# Fitting a minibinder to a streptococcal helix-turn-helix protein

A phenylalanine sits among leucines and isoleucines on the last helix of our target, a helix-turn-helix protein from Streptococcus. Here we follow a ranked series of variants of an 81-residue minibinder against it. Each carries one substitution in the binder and is compared with the incumbent, the best design so far. All structures and outcomes are computed predictions, with no experiment behind them.

Target sequence: MNLDKKVANRIFKLRQELNLTQEKLAEYSDIDVSSIAKIERGERANIKINTLEKILNGLQISATKFFDFENVTTKELIMERLNNKLKNEPDEKSLEYLQLFEQIIDISKK

Starting binder: DPALTSIDALDITVDLIDFFQAGGDAPAFRRLAERLQRRLAGTPRRRRRLREILKLIARTLRRDEPELAREMEREVDRVFA

Here is the predicted structure of the unmutated complex.
Amino acid sequence: MNLDKKVANRIFKLRQELNLTQEKLAEYSDIDVSSIAKIERGERANIKINTLEKILNGLQISATKFFDFENVTTKELIMERLNNKLKNEPDEKSLEYLQLFEQIIDISKK
Amino acid sequence: DPALTSIDALDITVDLIDFFQAGGDAPAFRRLAERLQRRLAGTPRRRRRLREILKLIARTLRRDEPELAREMEREVDRVFA
């Protein structure tokens, strides 16, 4: 499978895992919904790097994680979004967020 | 109910961080609490624990605005009544 098809499949899979419609991803990415649909179907060769960057921002995923086609899980995607939201916070505040929200995770265990 | 999965809990965490980073008010916190209550459909034990945790979060993350924190706690109590 060539790279453009891997990219198309990756966008589709990540959007589905995040429960986003094509319309919502287009909104978050600031591109036309028809462009998202064509890209996901593999109908648009030579996706511009700027277009891909907008889609990655809409998915809130780094390029490194996006191109790791074999090893990204839904957990890793959400952890990446979490890290991006906390990266500009002081370390003390980030720790406070994480400690409090660990208790929400603990609800799911019991 | 087999549980709120760790994926769901992480997704909820992202929503809460967004709320507190945006400087949300007590009515907005009520709407967030209502969404979380619906997503955690299940047992009375989970409702009690979520209620307690949301109140702790409000007290801790709005400690510099104690009147707002109290309003947020009251909104949680109303949602989980």
């Amino acid at each position: 499978m060539n790279l453009d098809k891997k990219v198309a499949n990756r966008i589709f899979k990540l959007r589905q895992e995040l429960n986003l419609t094509q319309e919502k991803l287009a909104e978050y990415s600031d591109i036309d919904v028809s462009s998202i649909a064509k890209i996901e179907r593999g109908e648009r060769a030579n996706i511009k790097i700027n277009t891909l960057e907008k889609i990655l921002n809409g998915l809130q995923i780094s390029a490194t994680k996006f191109f790791d086609f074999e090893n990204v899980t839904t957990k890793e995607l959400i952890m990446e979004r979490l890290n991006n939201k906390l990266k500009n916070e002081p370390d003390e505040k980030s720790l406070e967020y994480l400690q409090l929200f660990e208790q929400i995770i603990d609800i799911s265990k019991k | 109910d087999p549980a709120l999965t760790s994926i769901d809990a992480l997704d909820i965490t992202v929503d809460l961080i967004d709320f507190f980073q945006a400087g949300g008010d007590a009515p907005a916190f009520r709407r967030l609490a209502e969404r979380l209550q619906r997503r955690l459909a299940g047992t009375p034990r989970r409702r009690r624990r979520l209620r307690e945790i949301l109140k702790l979060i409000a007290r801790t993350l709005r400690r510099d605005e104690p009147e707002l924190a109290r309003e947020m706690e009251r909104e949680v109590d109303r949602v989980f009544a």

## The binder's first helix

I17K puts a lysine in place of Ile17, whose partners are unknown because the starting design cannot be placed reliably on the target. Predicted binding is weaker. The variant has no dependable pose either, so contacts cannot explain the difference.

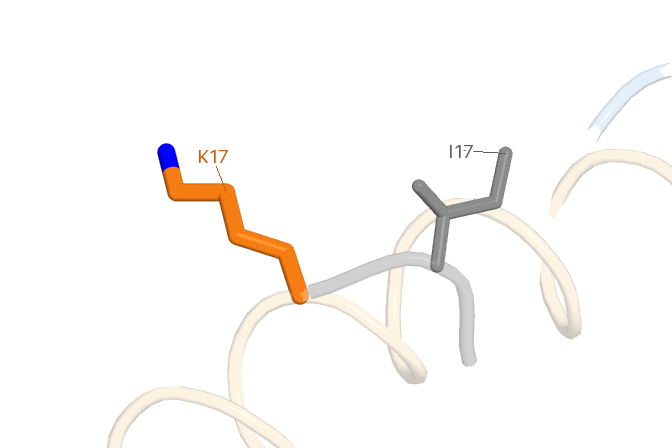
I17K, with the old binder laid onto the new pose and no target residue near enough to draw; close-ups show the old side chain in gray, the new in orange and target residues in blue. In every panel, a dashed line is a polar contact in that particular model; a bond that most other predictions lack is treated as absent in the text.

D11L exchanges Asp11, likewise without known partners, for leucine. Predicted binding is far stronger, and this variant becomes the incumbent. The binder now takes a defined position, with Leu11 against the target's Ile78. A hydrophobic side chain probably suits that neighbor better than a carboxylate, which is costly to pull out of water.

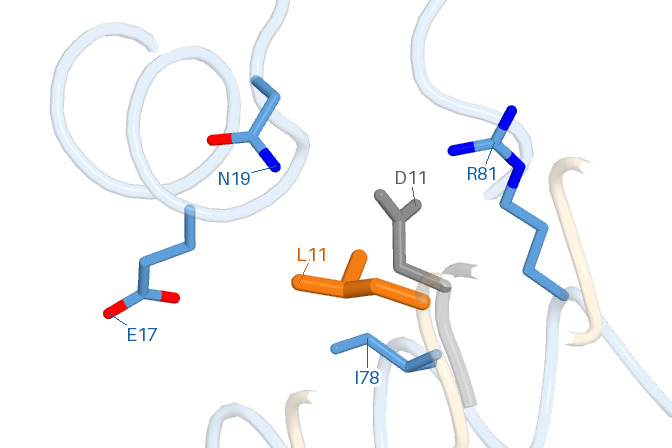
D11L, with target residues Glu17, Asn19, Ile78 and Arg81.

## Around the target's Ile78 and its C-terminal end

In the binder's third helix, Arg49 lies against the target's Ile107 and Lys110. Making it a tyrosine, R49Y, weakens predicted binding. The ring keeps both partners, adds the target's Ser108 and hydrogen-bonds to the Lys110 backbone. However, the binder's Leu4, Ala9 and Leu16 all lose contacts, which may outweigh the local gain.

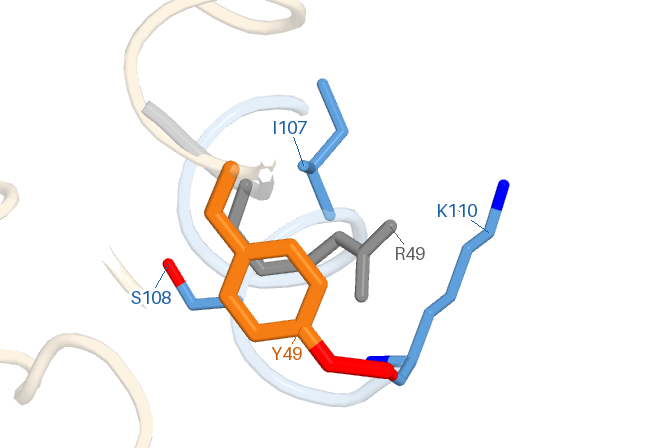
R49Y, with target residues Ile107, Ser108 and Lys110.

L11K replaces the leucine resting on the target's Ile78 with lysine. Predicted binding comes out weaker. Lys11 still reaches Ile78, so contact alone seems insufficient: like the original aspartate, it may bring a charge too close to a nonpolar surface.

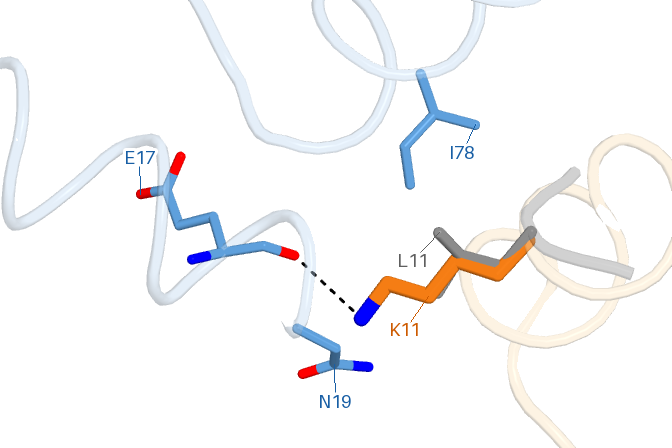
L11K, with target residues Glu17, Asn19 and Ile78.

The binder's Ile57, in the third helix, touches the target's Ile104, and I57L moves the branch point of its side chain. The result is far weaker predicted binding. Leu57 meets the target's Leu100 instead, and contacts rearrange around the target's Ile107 and Lys110. Since size and hydrophobicity hardly change, shape is the likely cause.

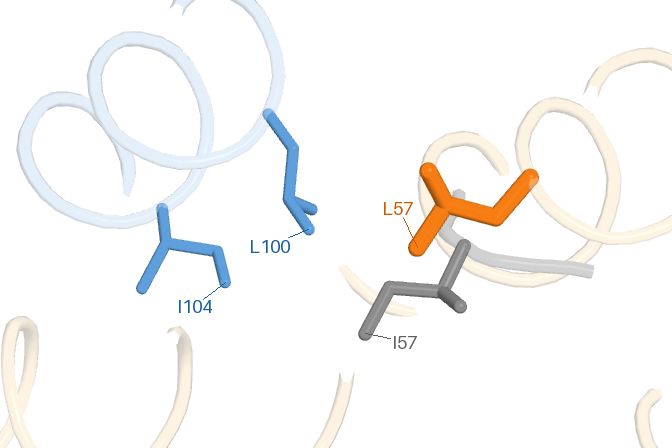
I57L, with target residues Leu100 and Ile104.

On the same helix, E52M swaps a glutamate lying against the target's Ile107 for methionine. Predicted binding weakens. Met52 keeps that contact, and the binder's Arg49 gains hydrogen bonds to the target backbone, so the contacts offer no clear reason.

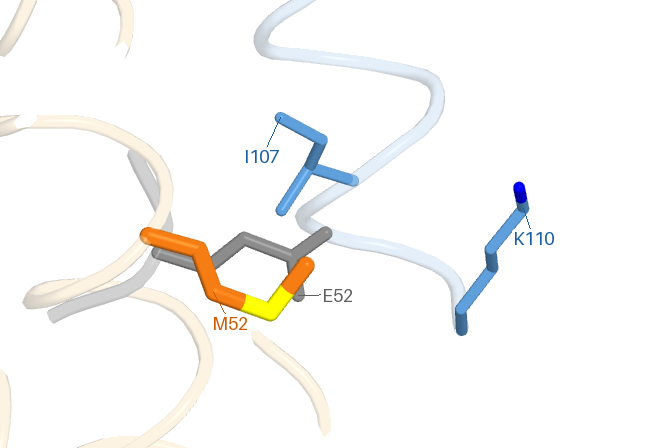
E52M, with target residues Ile107 and Lys110.

L10P puts proline in the first helix, where Leu10 nestles among the target's Ile78, Met79 and Phe101. Predicted binding is much weaker, and the binder no longer has a reliable position. Proline removes a large hydrophobic side chain and cannot donate a helical backbone hydrogen bond; either could be responsible.

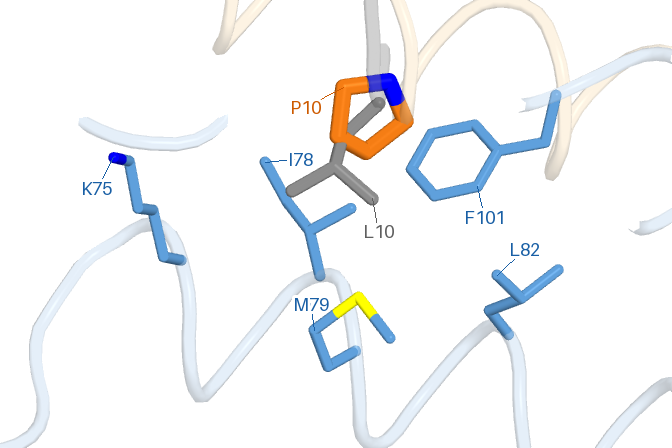
L10P, with target residues Lys75, Ile78, Met79, Leu82 and Phe101.

R49E reverses the charge of the arginine beside the target's Ile107 and Lys110. This gives weaker predicted binding. Glu49 touches the target's Ile107 and Ser108 but leaves Lys110, and the binder's Arg45 loses its hydrogen bond to the target's Lys109 backbone. A negative charge may be unwelcome among the exposed carbonyl oxygens at a helix end.

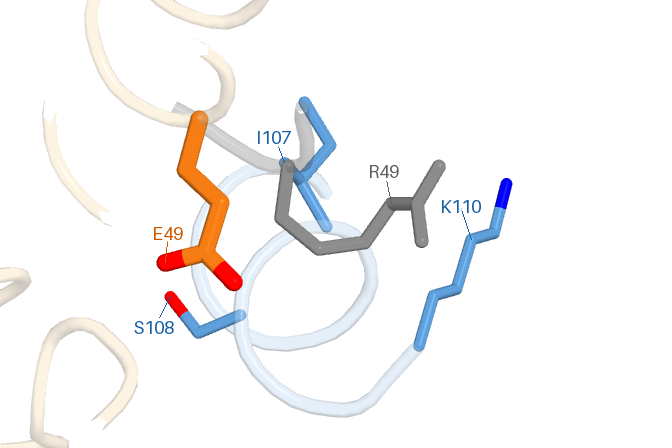
R49E, with target residues Ile107, Ser108 and Lys110.

## The first two helices and their neighbors

From the binder's second helix, Arg39 reaches Asn19 in a target loop. With R39Q, predicted binding is weaker. Glutamine makes no lasting contact with the target, perhaps because it is too short to span the gap.

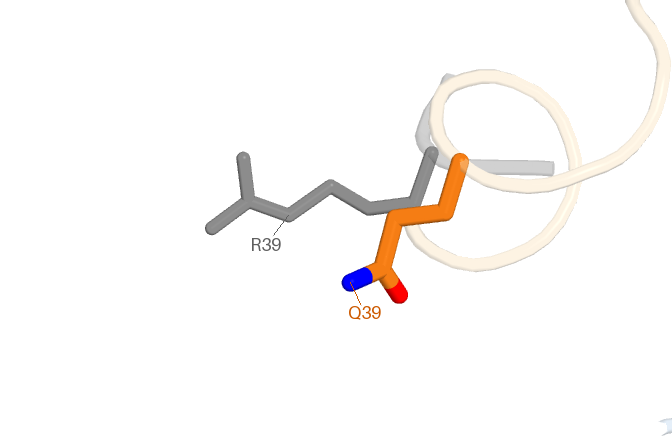
R39Q, with the old binder laid onto the new pose and no target residue near enough to draw.

F20D replaces a first-helix phenylalanine, which leans on the target's Tyr97, with aspartate. Predicted binding is stronger, and F20D joins D11L in the incumbent. Asp20 stays against Tyr97, hydrogen-bonds to it and forms a salt bridge with the target's Lys93. It probably benefits from polar partners that phenylalanine cannot engage in this way.

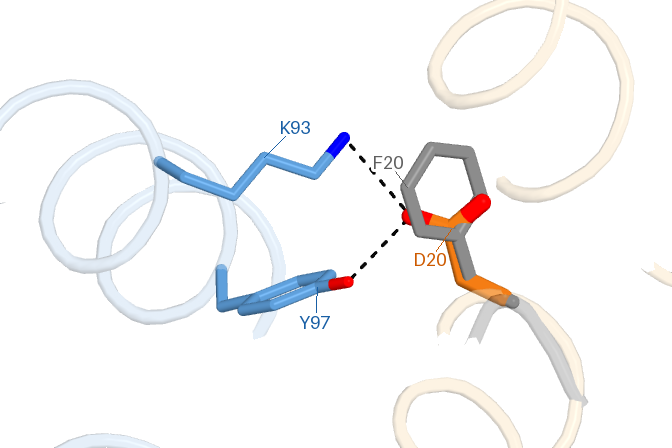
F20D, with target residues Lys93 and Tyr97.

Earlier in that helix, Ile12 contacts the target's Ile104. Changing it to lysine, I12K, makes predicted binding far weaker. Lys12 finds no stable partner, and the binder's Leu4 comes away from the target's Ser108. The likely cost is trading a hydrophobic contact for a charge near a nonpolar surface.

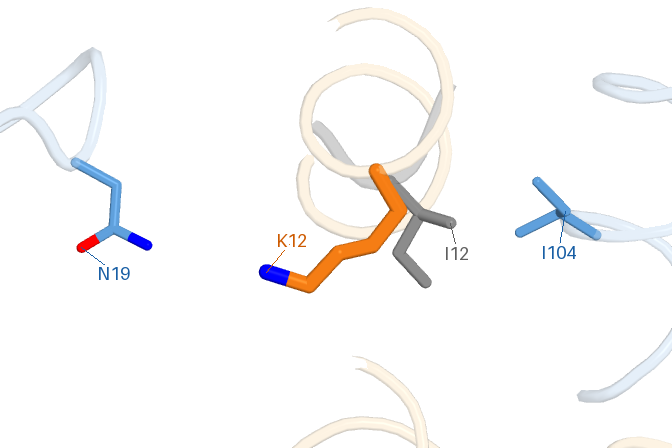
I12K, with target residues Asn19 and Ile104.

L11Y substitutes tyrosine for Leu11, which in this incumbent touches the target's Glu17 as well as Ile78. Predicted binding strengthens, so Tyr11 is carried forward with Asp20. The tyrosine keeps the Ile78 contact and hydrogen-bonds to the Glu17 backbone. An uncharged, largely hydrophobic side chain seems to suit this position, and a polar tip appears to add to it.

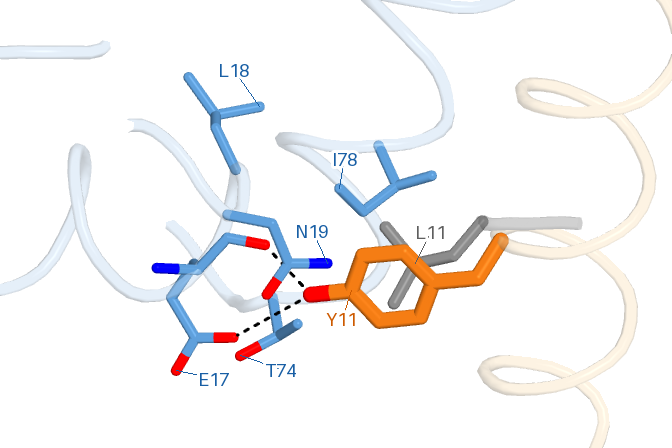
L11Y, with target residues Glu17, Leu18, Asn19, Thr74 and Ile78.

The binder's Ile17 now sits against the target's Lys85 and Tyr97, and I17F enlarges it to phenylalanine. Predicted binding is weaker than the incumbent's. The ring retains both partners and adds the target's Leu86 and Glu89. These contacts do not explain the result, a reminder that touching more of the target need not mean fitting it better.

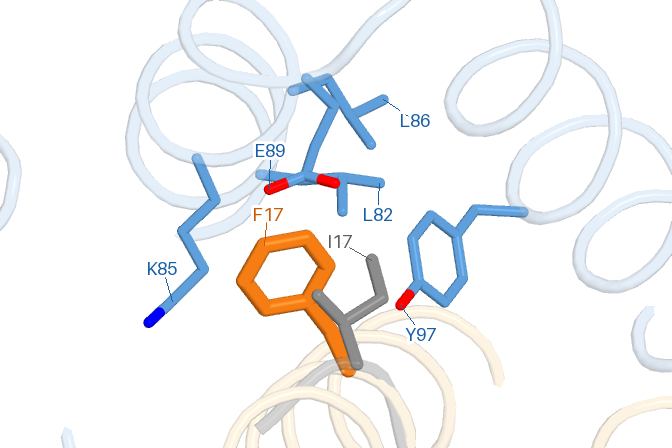
I17F, with target residues Leu82, Lys85, Leu86, Glu89 and Tyr97.

## The backbone of the target's tail

R45H places histidine in the third helix, where Arg45 hydrogen-bonds to the backbone of the target's Lys109 and Lys110. Predicted binding is about the same, and the incumbent stays. His45 keeps the bond to Lys110, suggesting that the one to Lys109 contributes little by itself.

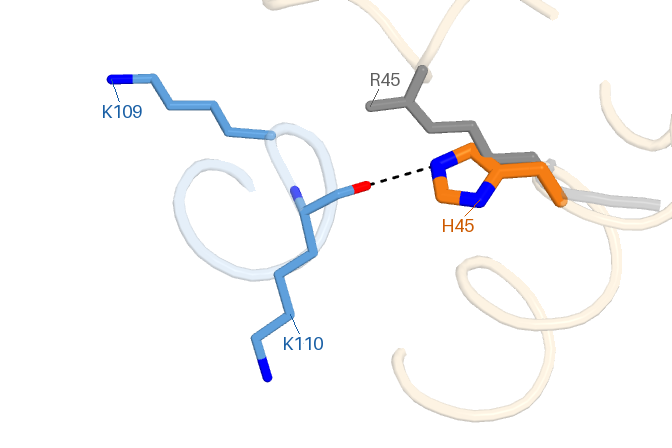
R45H, with target residues Lys109 and Lys110.

A turn along, R49Q turns the arginine against the target's Ile107 and Lys110 into glutamine. Predicted binding hardly moves, so Arg49 is kept. Gln49 rests on the target's Ile107 and Ser108 and hydrogen-bonds to their backbone and that of Lys110, while the binder's Ile57 loses the target's Ile104. Given the tyrosine and glutamate results, a flexible hydrogen-bond donor may be what fits here.

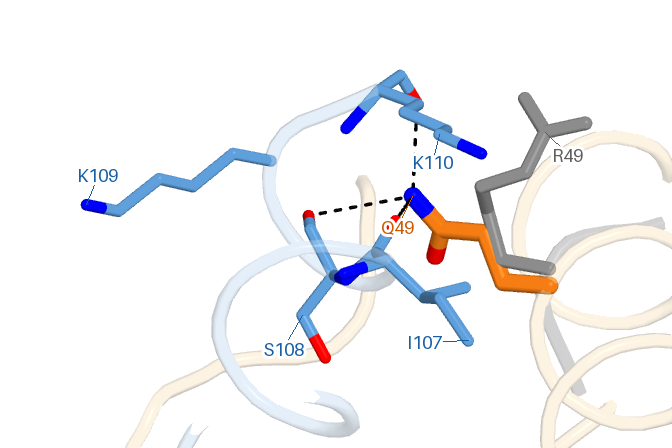
R49Q, with target residues Ile107, Ser108, Lys109 and Lys110.

## Around the target's Leu100 and Lys85

L16A trims a first-helix leucine that touches the target's Tyr97 and Leu100. Predicted binding is essentially unchanged, and the substitution is not carried forward. Alanine has no consistent target contact, but the binder's Ile57 picks up Leu100, which may compensate.

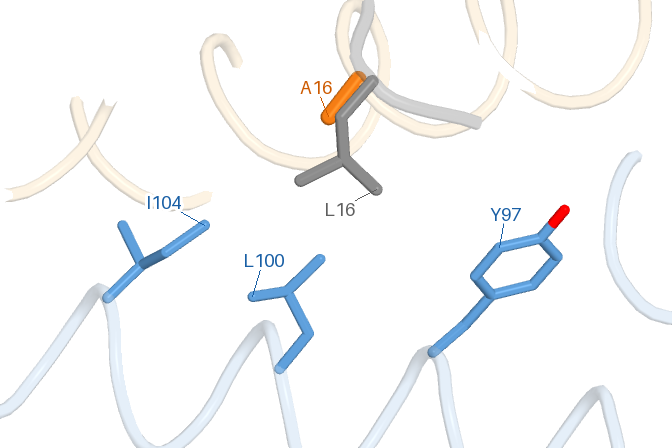
L16A, with target residues Tyr97, Leu100 and Ile104.

In the binder's third helix, Leu61 also meets the target's Leu100. Replacing it with tyrosine, L61Y, yields weaker predicted binding. Tyr61 does not settle against the target, and the losses elsewhere include the salt bridge from the binder's Arg63 to the target's Glu96. The bulkier ring may disturb how the helices sit together.

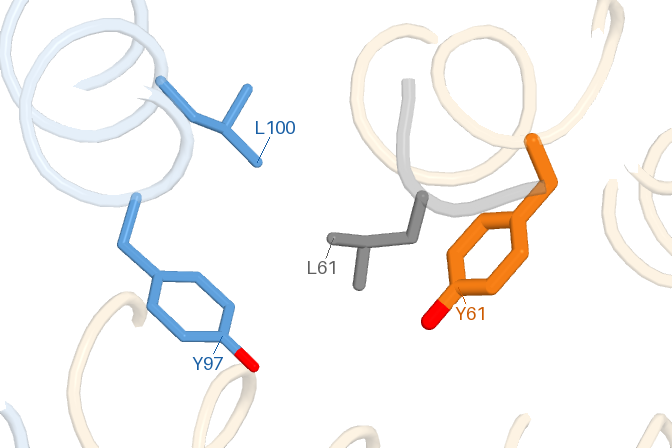
L61Y, with target residues Tyr97 and Leu100.

D18E lengthens the first-helix aspartate that forms a salt bridge with the target's Lys85. Predicted binding holds about level, and Asp18 stays. Glu18 only grazes the lysine, which suggests that this bridge is dispensable.

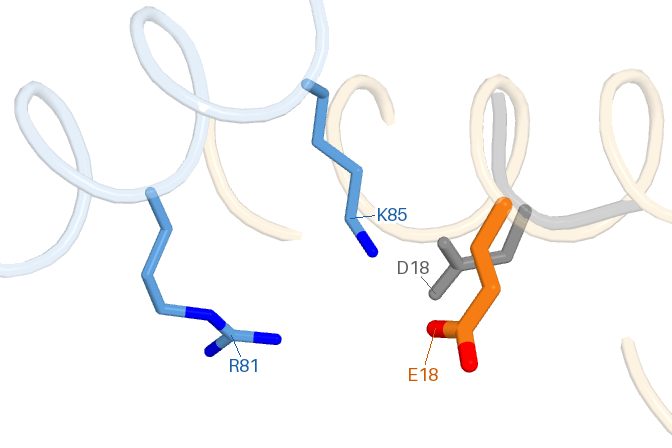
D18E, with target residues Arg81 and Lys85.

## The whole interface

The best design overall differs from the start by D11Y and F20D. Its predicted binding is far stronger, and its interface is modelled with confidence.

Final binder: DPALTSIDALYITVDLIDFDQAGGDAPAFRRLAERLQRRLAGTPRRRRRLREILKLIARTLRRDEPELAREMEREVDRVFA

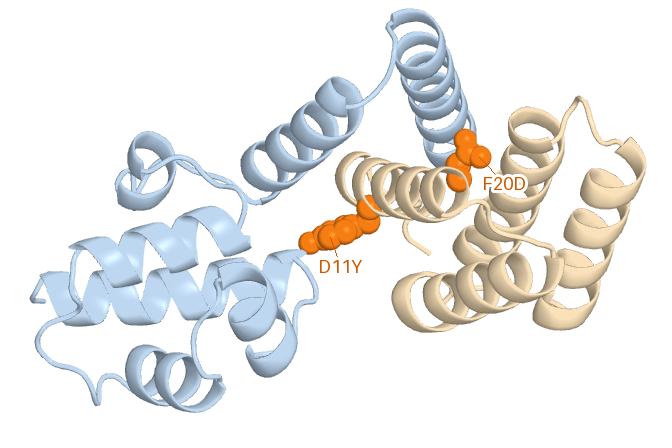
The final complex, with the target in pale blue, the binder in pale orange and the side chains that differ from the start as orange spheres.

The predictions favor a hydrophobic core supplied by the binder's first and third helices. Leu10 lies against the target's Ile78, Met79 and Phe101, while the binder's Ile12 and Ile57 meet the target's Ile104, and its Leu61 meets the target's Leu100. Binder position 11 does best with an uncharged side chain that covers the target's Ile78, especially a tyrosine that also reaches the target's Glu17 backbone. At binder position 17, isoleucine is preferred to both alternatives tried.

Around that core, the predictions favor polar side chains matched to their partners: aspartate at binder position 20 for the target's Lys93 and Tyr97, arginine over glutamine at binder position 39, and hydrogen-bond donors facing the target's tail (arginine or histidine at binder position 45, arginine or glutamine at 49). Binder positions 16 and 18 tolerate the changes tried. The things to avoid in the binder, by these predictions, are charge at 11 or 12, proline at 10, leucine at 57, glutamate at 49, methionine at 52, and the aromatic rings tried at 17, 49 and 61.